The binder covers a mixed surface on a NIPSNAP domain-containing protein from Actinomycetota: a patch of strands, the helices beside it, and loop residues carrying both positive and negative charge. The binder is a nanobody, numbered sequentially along its chain, as is the target. All structures and binding changes here are computed predictions, not observations.

Target: MLEMGFFRVREAKVDDLRSWMKEIEDREGEVLETFRNEGTRHERAFLLEGSDGPVLVYVMEVDDPEKARRAYADSKLPIDAEHRRVMGEVLVGGAEAEELLNISARRER

Starting nanobody: QVQLQESGGGLVQPGGSLRLSCAASGSTSSINDMGWYRQAPGKQRELVAAIAISGITDYADSVKGRFTISRDNAKNTVYLQMNSLKPEDTAVYYCTAFDVVSGTQYWGQGTQVTVSS

At the start, the nanobody's Asp33 and Asp58 form salt bridges with target Arg10, and its framework Arg45 pairs with target Glu96. In CDR3, Phe98 lies on the target's strands, while Val100 and Val101 meet its helices. Each mutant alters the reference, the best nanobody so far, and is compared with it.

## Mutant 1: two CDR3 positions

The p.Val100Trp and p.Gln105Ser variant is predicted to reduce affinity. In the reference, Val100 touches target Met87, while Gln105 rests on target Gly93 and hydrogen-bonds to the Gly94 backbone. Tryptophan may be too bulky or serine too short, but the mutant cannot be placed reliably, so its contacts are unknown.

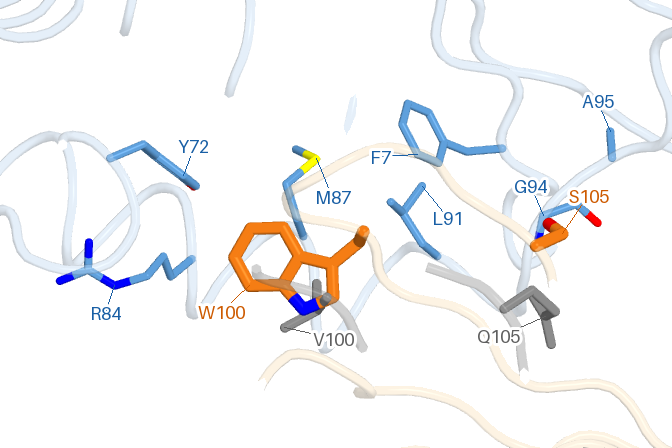
Mutations p.Val100Trp and p.Gln105Ser near target Met87 and Gly94, with old side chains gray, new ones orange and target residues blue. Here and below, any dashes link polar atoms that lie close in one sampled model; the text goes by what most predictions agree on, which may be fewer bonds.

## Mutant 2: glutamate and tryptophan

With p.Ile56Glu and p.Val100Trp, predicted binding deteriorates sharply. Ile56 in CDR2 lies against target Arg10, a plausible partner for glutamate, but no dependable binding arrangement emerges. Tryptophan is the common element with the previous mutant, making it a suspect.

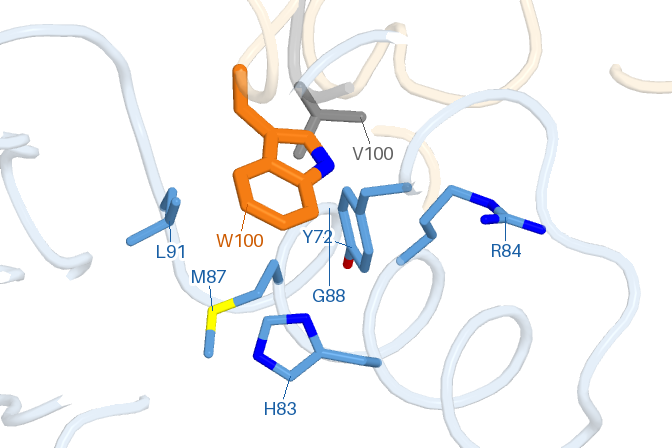
Mutation p.Val100Trp among target Arg84, Met87 and Gly88.

## Mutant 3: asparagine and isoleucine

In silico, p.Asp33Asn with p.Val100Ile improves affinity over the reference. In CDR1, Asn33 trades the salt bridge to target Arg10 for a hydrogen bond, keeps touching Val92, and bonds to the target backbone at Gly88 and Leu91. The slightly larger Ile100 reaches target Gly88 as well as Met87. Either could be responsible, and both enter the reference.

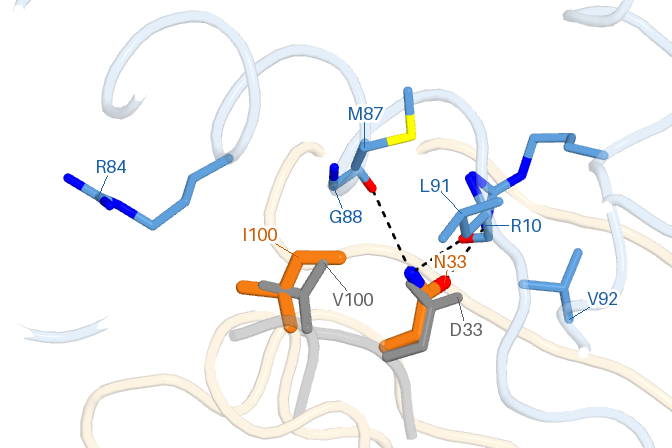
Mutations p.Asp33Asn and p.Val100Ile with target Arg10, Met87, Gly88 and Leu91.

## Mutant 4: histidine at 100

When p.Ile100His is modeled, the complex is stabilized. Histidine keeps isoleucine's contacts with target Met87 and Gly88, extends to Arg84, and hydrogen-bonds to the backbone of Arg84 and Gly88. Its compact, polar ring seems to suit this helix by offering bonds that a hydrocarbon side chain cannot. The nanobody's Val101 also picks up contact with target Tyr72, although Asn33 loses its bond to target Leu91. His100 is carried forward.

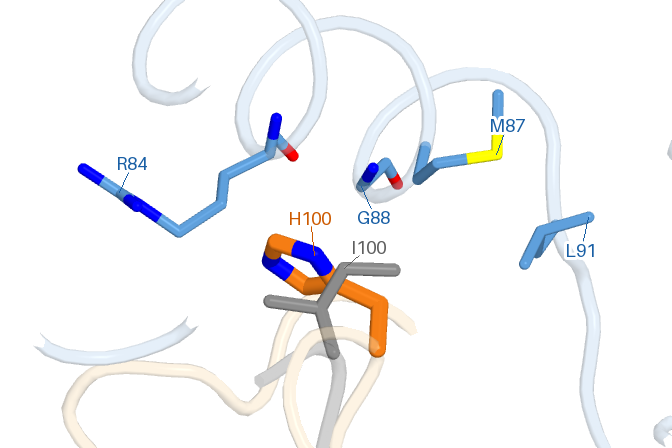
Mutation p.Ile100His beside target Arg84, Met87 and Gly88.

## Mutant 5: glutamates in CDR1 and CDR2

Together, p.Asn33Glu and p.Ile56Glu are predicted to enhance affinity. Glu33 replaces asparagine's hydrogen bonds, to target Arg10 and by now the Val92 backbone, with a salt bridge to Arg10. Glu56 rests against that arginine as isoleucine did and adds its own salt bridge, while the nanobody's Asp58 loses one.

Elsewhere, nanobody Asn32 bonds to the target's Leu91 backbone, and Arg45 regains its pairing with target Glu96. Long acidic side chains plausibly suit Arg10, though their individual contributions are unresolved. Both join the reference.

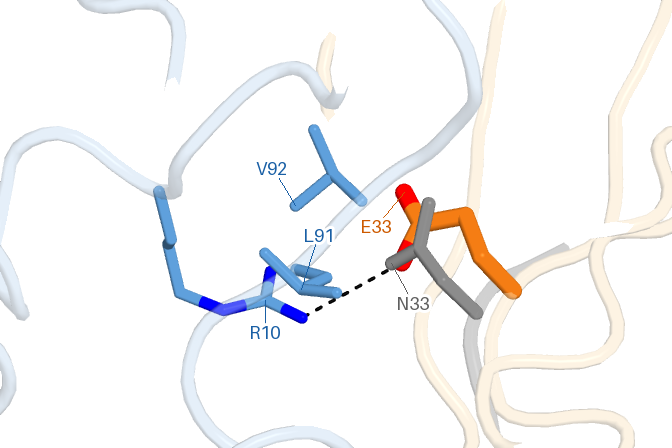
Mutation p.Asn33Glu near target Arg10 and Val92.

## Mutant 6: two aromatic residues

For p.Ala52Tyr with p.His100Trp, computed binding falls steeply. Ala52 in CDR2 only grazes target Arg10, while His100 bonds to the target's helix backbone. Larger rings could crowd either site, but the mutant's placement is too uncertain to tell.

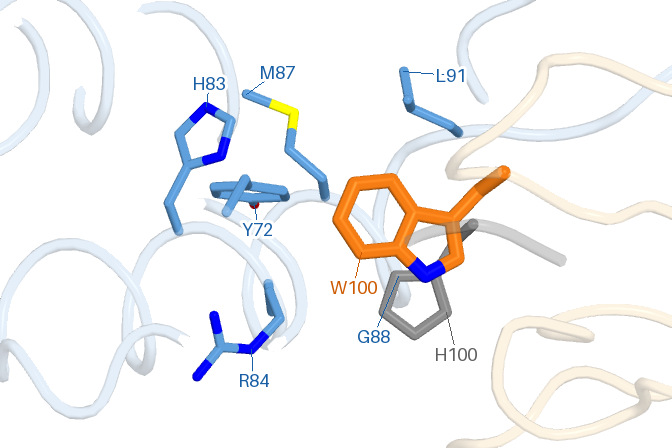
Mutation p.His100Trp among target Arg84, Met87 and Gly88.

## Mutant 7: tryptophan and serine

In silico, affinity with p.His100Trp and p.Gln105Ser drops far below the reference. These mutations replace side chains at positions that hydrogen-bond to the target backbone: His100 to Arg84 and Gly88, and Gln105 to Gly94. No trustworthy complex emerges, as with every Trp100 mutant so far, though tryptophan has always had a partner mutation.

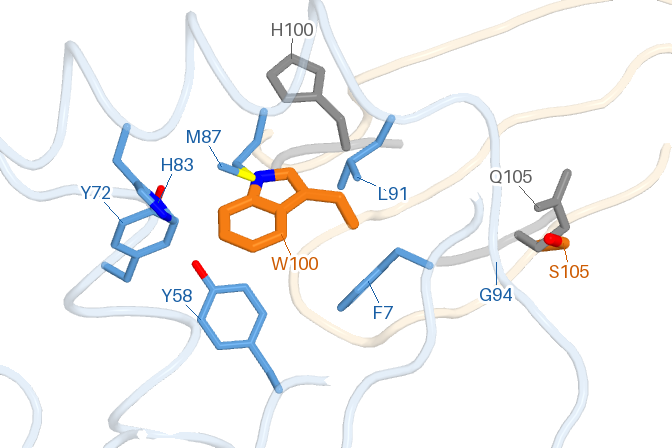
Mutations p.His100Trp and p.Gln105Ser near target Met87, Leu91 and Gly94.

## Mutant 8: proline and valine

Modeling p.Ala52Pro with p.His100Val strongly destabilizes the complex. Proline could distort CDR2 beside target Arg10, and valine lacks the polar ring that histidine presents to target Arg84 and Gly88. Without a reliable structure, both explanations remain guesses.

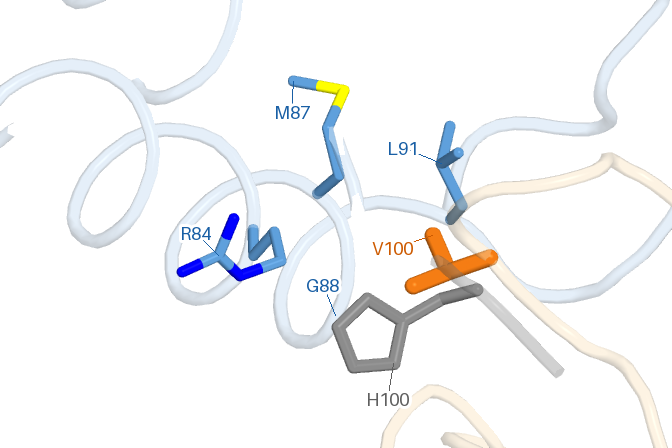
Mutation p.His100Val beside target Arg84, Met87 and Gly88.

## Mutant 9: tyrosine at 52

Alone, p.Ala52Tyr is predicted to reduce affinity greatly. Tyrosine presses against target Arg10 and Val92, where alanine only brushed Arg10. The nanobody's Glu33 gains a bond to the target's Gly93 backbone but loses its Arg10 salt bridge. Nanobody Arg45 also parts from target Glu96, and His100 loses its bond to target Arg84. The ring appears to buy local contact by disturbing the wider interface.

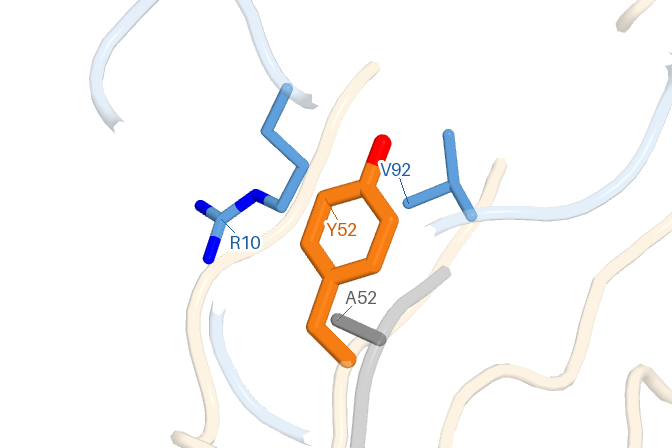
Mutation p.Ala52Tyr next to target Arg10 and Val92.

## Mutant 10: leucine and threonine

With p.Phe98Leu and p.Val101Thr, binding is expected to deteriorate severely. Phe98 covers target Phe7, Leu91, Val92 and Gly93, while Val101 sits against target Tyr72, Ala73 and Arg84. Leucine offers less flat surface, and threonine brings a hydroxyl to a largely nonpolar contact. Either might matter, but the mutant finds no convincing placement.

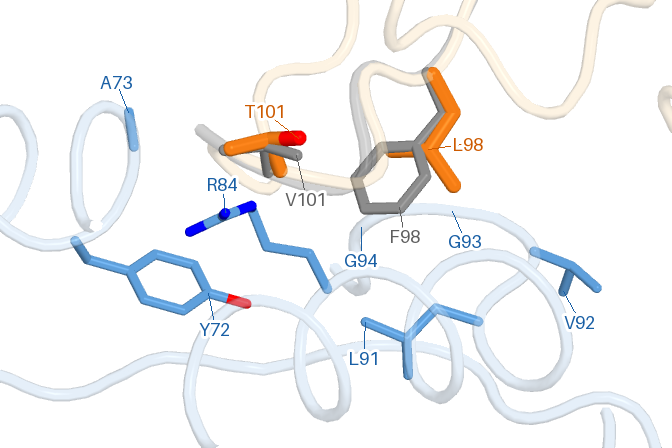
Mutations p.Phe98Leu and p.Val101Thr, laid onto the reference pose, near target Tyr72, Ala73, Leu91 and Gly93.

## Mutant 11: the far end of CDR3

In silico, p.Gly103Ser with p.Gln105Glu gives much lower affinity than the reference. Ser103 makes fuller contact with target Phe7 than glycine does, and Glu105 preserves glutamine's hydrogen bond to the target's Gly94 backbone. These contacts do not explain the loss. Reduced loop flexibility or the added charge might contribute.

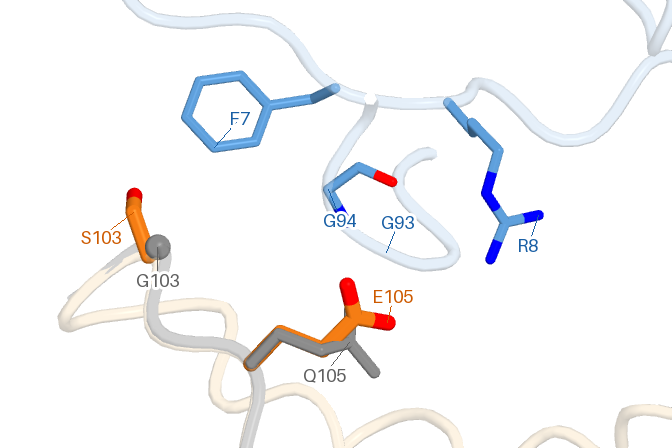
Mutations p.Gly103Ser and p.Gln105Glu near target Phe7 and Gly94.

## Mutant 12: neighbors in CDR2

When p.Glu56Phe and p.Thr57Ala are modeled, the complex is destabilized. Phe56 still leans on target Arg10 but cannot form glutamate's salt bridge, and the nanobody's Asp58 resumes that role. Position 57 has no stable target contact with either side chain. The missing charge at 56 is the likelier cause, although alanine could affect the loop indirectly.

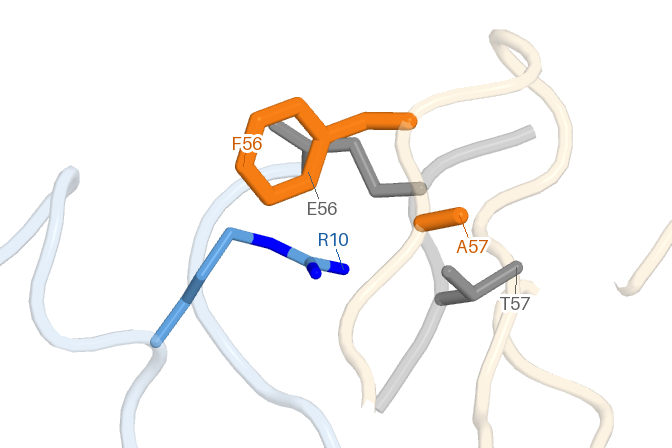
Mutations p.Glu56Phe and p.Thr57Ala with target Arg10.

## Mutant 13: isoleucine and tyrosine

The p.Glu33Ile and p.His100Tyr variant is predicted to weaken affinity substantially. Ile33 keeps contact with target Val92 but gives up the Arg10 salt bridge. Tyr100 covers target Arg84, Met87 and Gly88 without histidine's backbone bonds, and nanobody Val101 slips off target Tyr72. Packing alone seems a poor substitute for the polar interactions, though the blame cannot be divided.

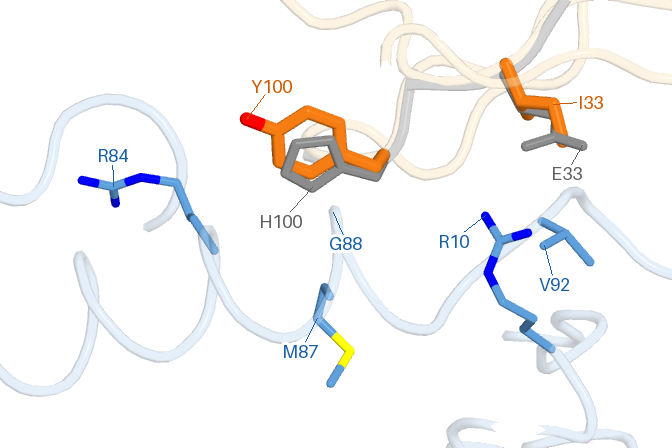
Mutations p.Glu33Ile and p.His100Tyr with target Arg10, Arg84, Gly88 and Val92.

## Mutant 14: arginine and serine

For p.Glu56Arg with p.Val101Ser, modeled binding worsens dramatically. Arginine replaces a salt-bridge partner of target Arg10 with a like charge, and serine removes nonpolar bulk beside target Tyr72 and Ala73. Repulsion and lost packing are both plausible, but there is no dependable structure to check.

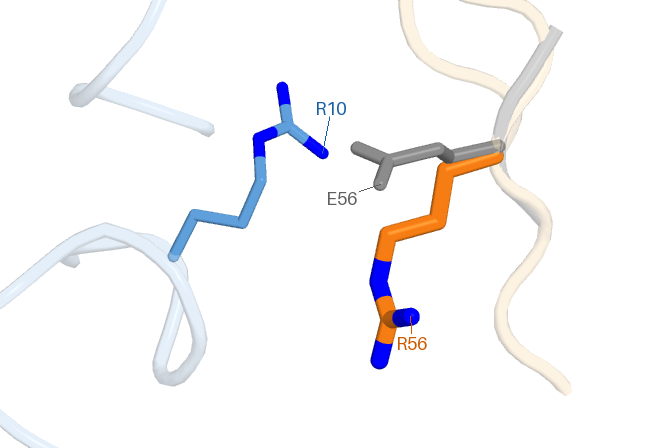
Mutation p.Glu56Arg, laid onto the reference pose, beside target Arg10.

## Mutant 15: valine at 100

In silico, p.His100Val alone leaves affinity far below the reference. Valine, the starting residue here, touches target Met87, Gly88 and Leu91, but loses contact with Arg84 and the bonds to the helix backbone. This isolated change supports the inference that histidine's reach and hydrogen bonding matter.

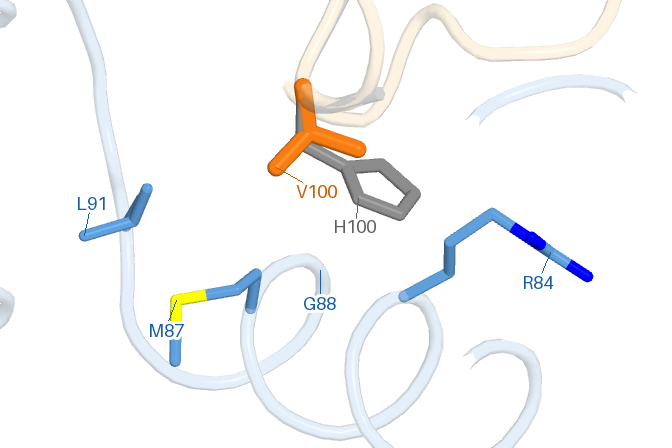
Mutation p.His100Val among target Arg84, Met87, Gly88 and Leu91.

## Mutant 16: isoleucine and alanine

Modeling p.Phe98Ile with p.Gly103Ala destabilizes the complex heavily. Both positions face target Phe7, with Phe98 also spanning Leu91 to Gly93. The mutant cannot be positioned with confidence. The result echoes the earlier replacements of this ring and this glycine, but neither is tested alone.

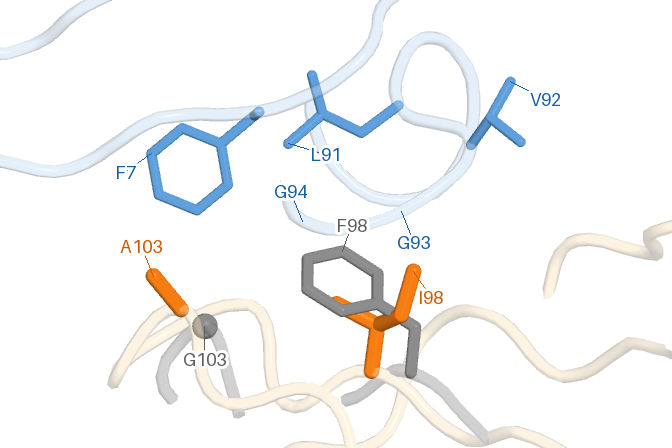
Mutations p.Phe98Ile and p.Gly103Ala near target Phe7, Leu91 and Gly93.

## The resulting nanobody

The best design is mutant 5, which carries p.Asp33Glu, p.Ile56Glu and p.Val100His relative to the start. Its predicted binding is far better than the starting nanobody's, with moderate confidence in the modeled interface.

Final nanobody: QVQLQESGGGLVQPGGSLRLSCAASGSTSSINEMGWYRQAPGKQRELVAAIAISGETDYADSVKGRFTISRDNAKNTVYLQMNSLKPEDTAVYYCTAFDHVSGTQYWGQGTQVTVSS

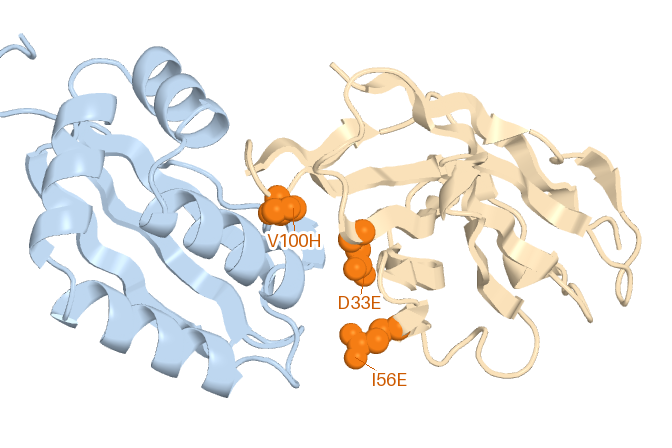
The whole final complex, with the target pale blue, the nanobody pale orange and side chains that differ from the start as orange spheres.

## What this target wants

The predictions favor a compact, hydrogen-bonding ring at nanobody position 100, against the target helix bearing Arg84, Met87 and Gly88. Histidine beats both valine and isoleucine in direct comparisons. Around target Arg10, they favor glutamates at nanobody positions 33 and 56, though the evidence is for the pair, and neutral Asn33 also features in an improved design.

The favored design retains Phe98 over the target's strands and Val101 against target Tyr72 and Ala73, along with a flexible Gly103. Its Asn32 and Gln105 bond to the target backbone, and Arg45 pairs with target Glu96. These residues are sensible to keep, though none is changed in isolation.

The clearest things to avoid are tyrosine at nanobody position 52, which seems to need a small side chain, and a return to valine at 100. More tentatively, the predictions disfavor larger rings at 100, a positive charge facing target Arg10, aliphatic replacements for Phe98 and polar ones for Val101.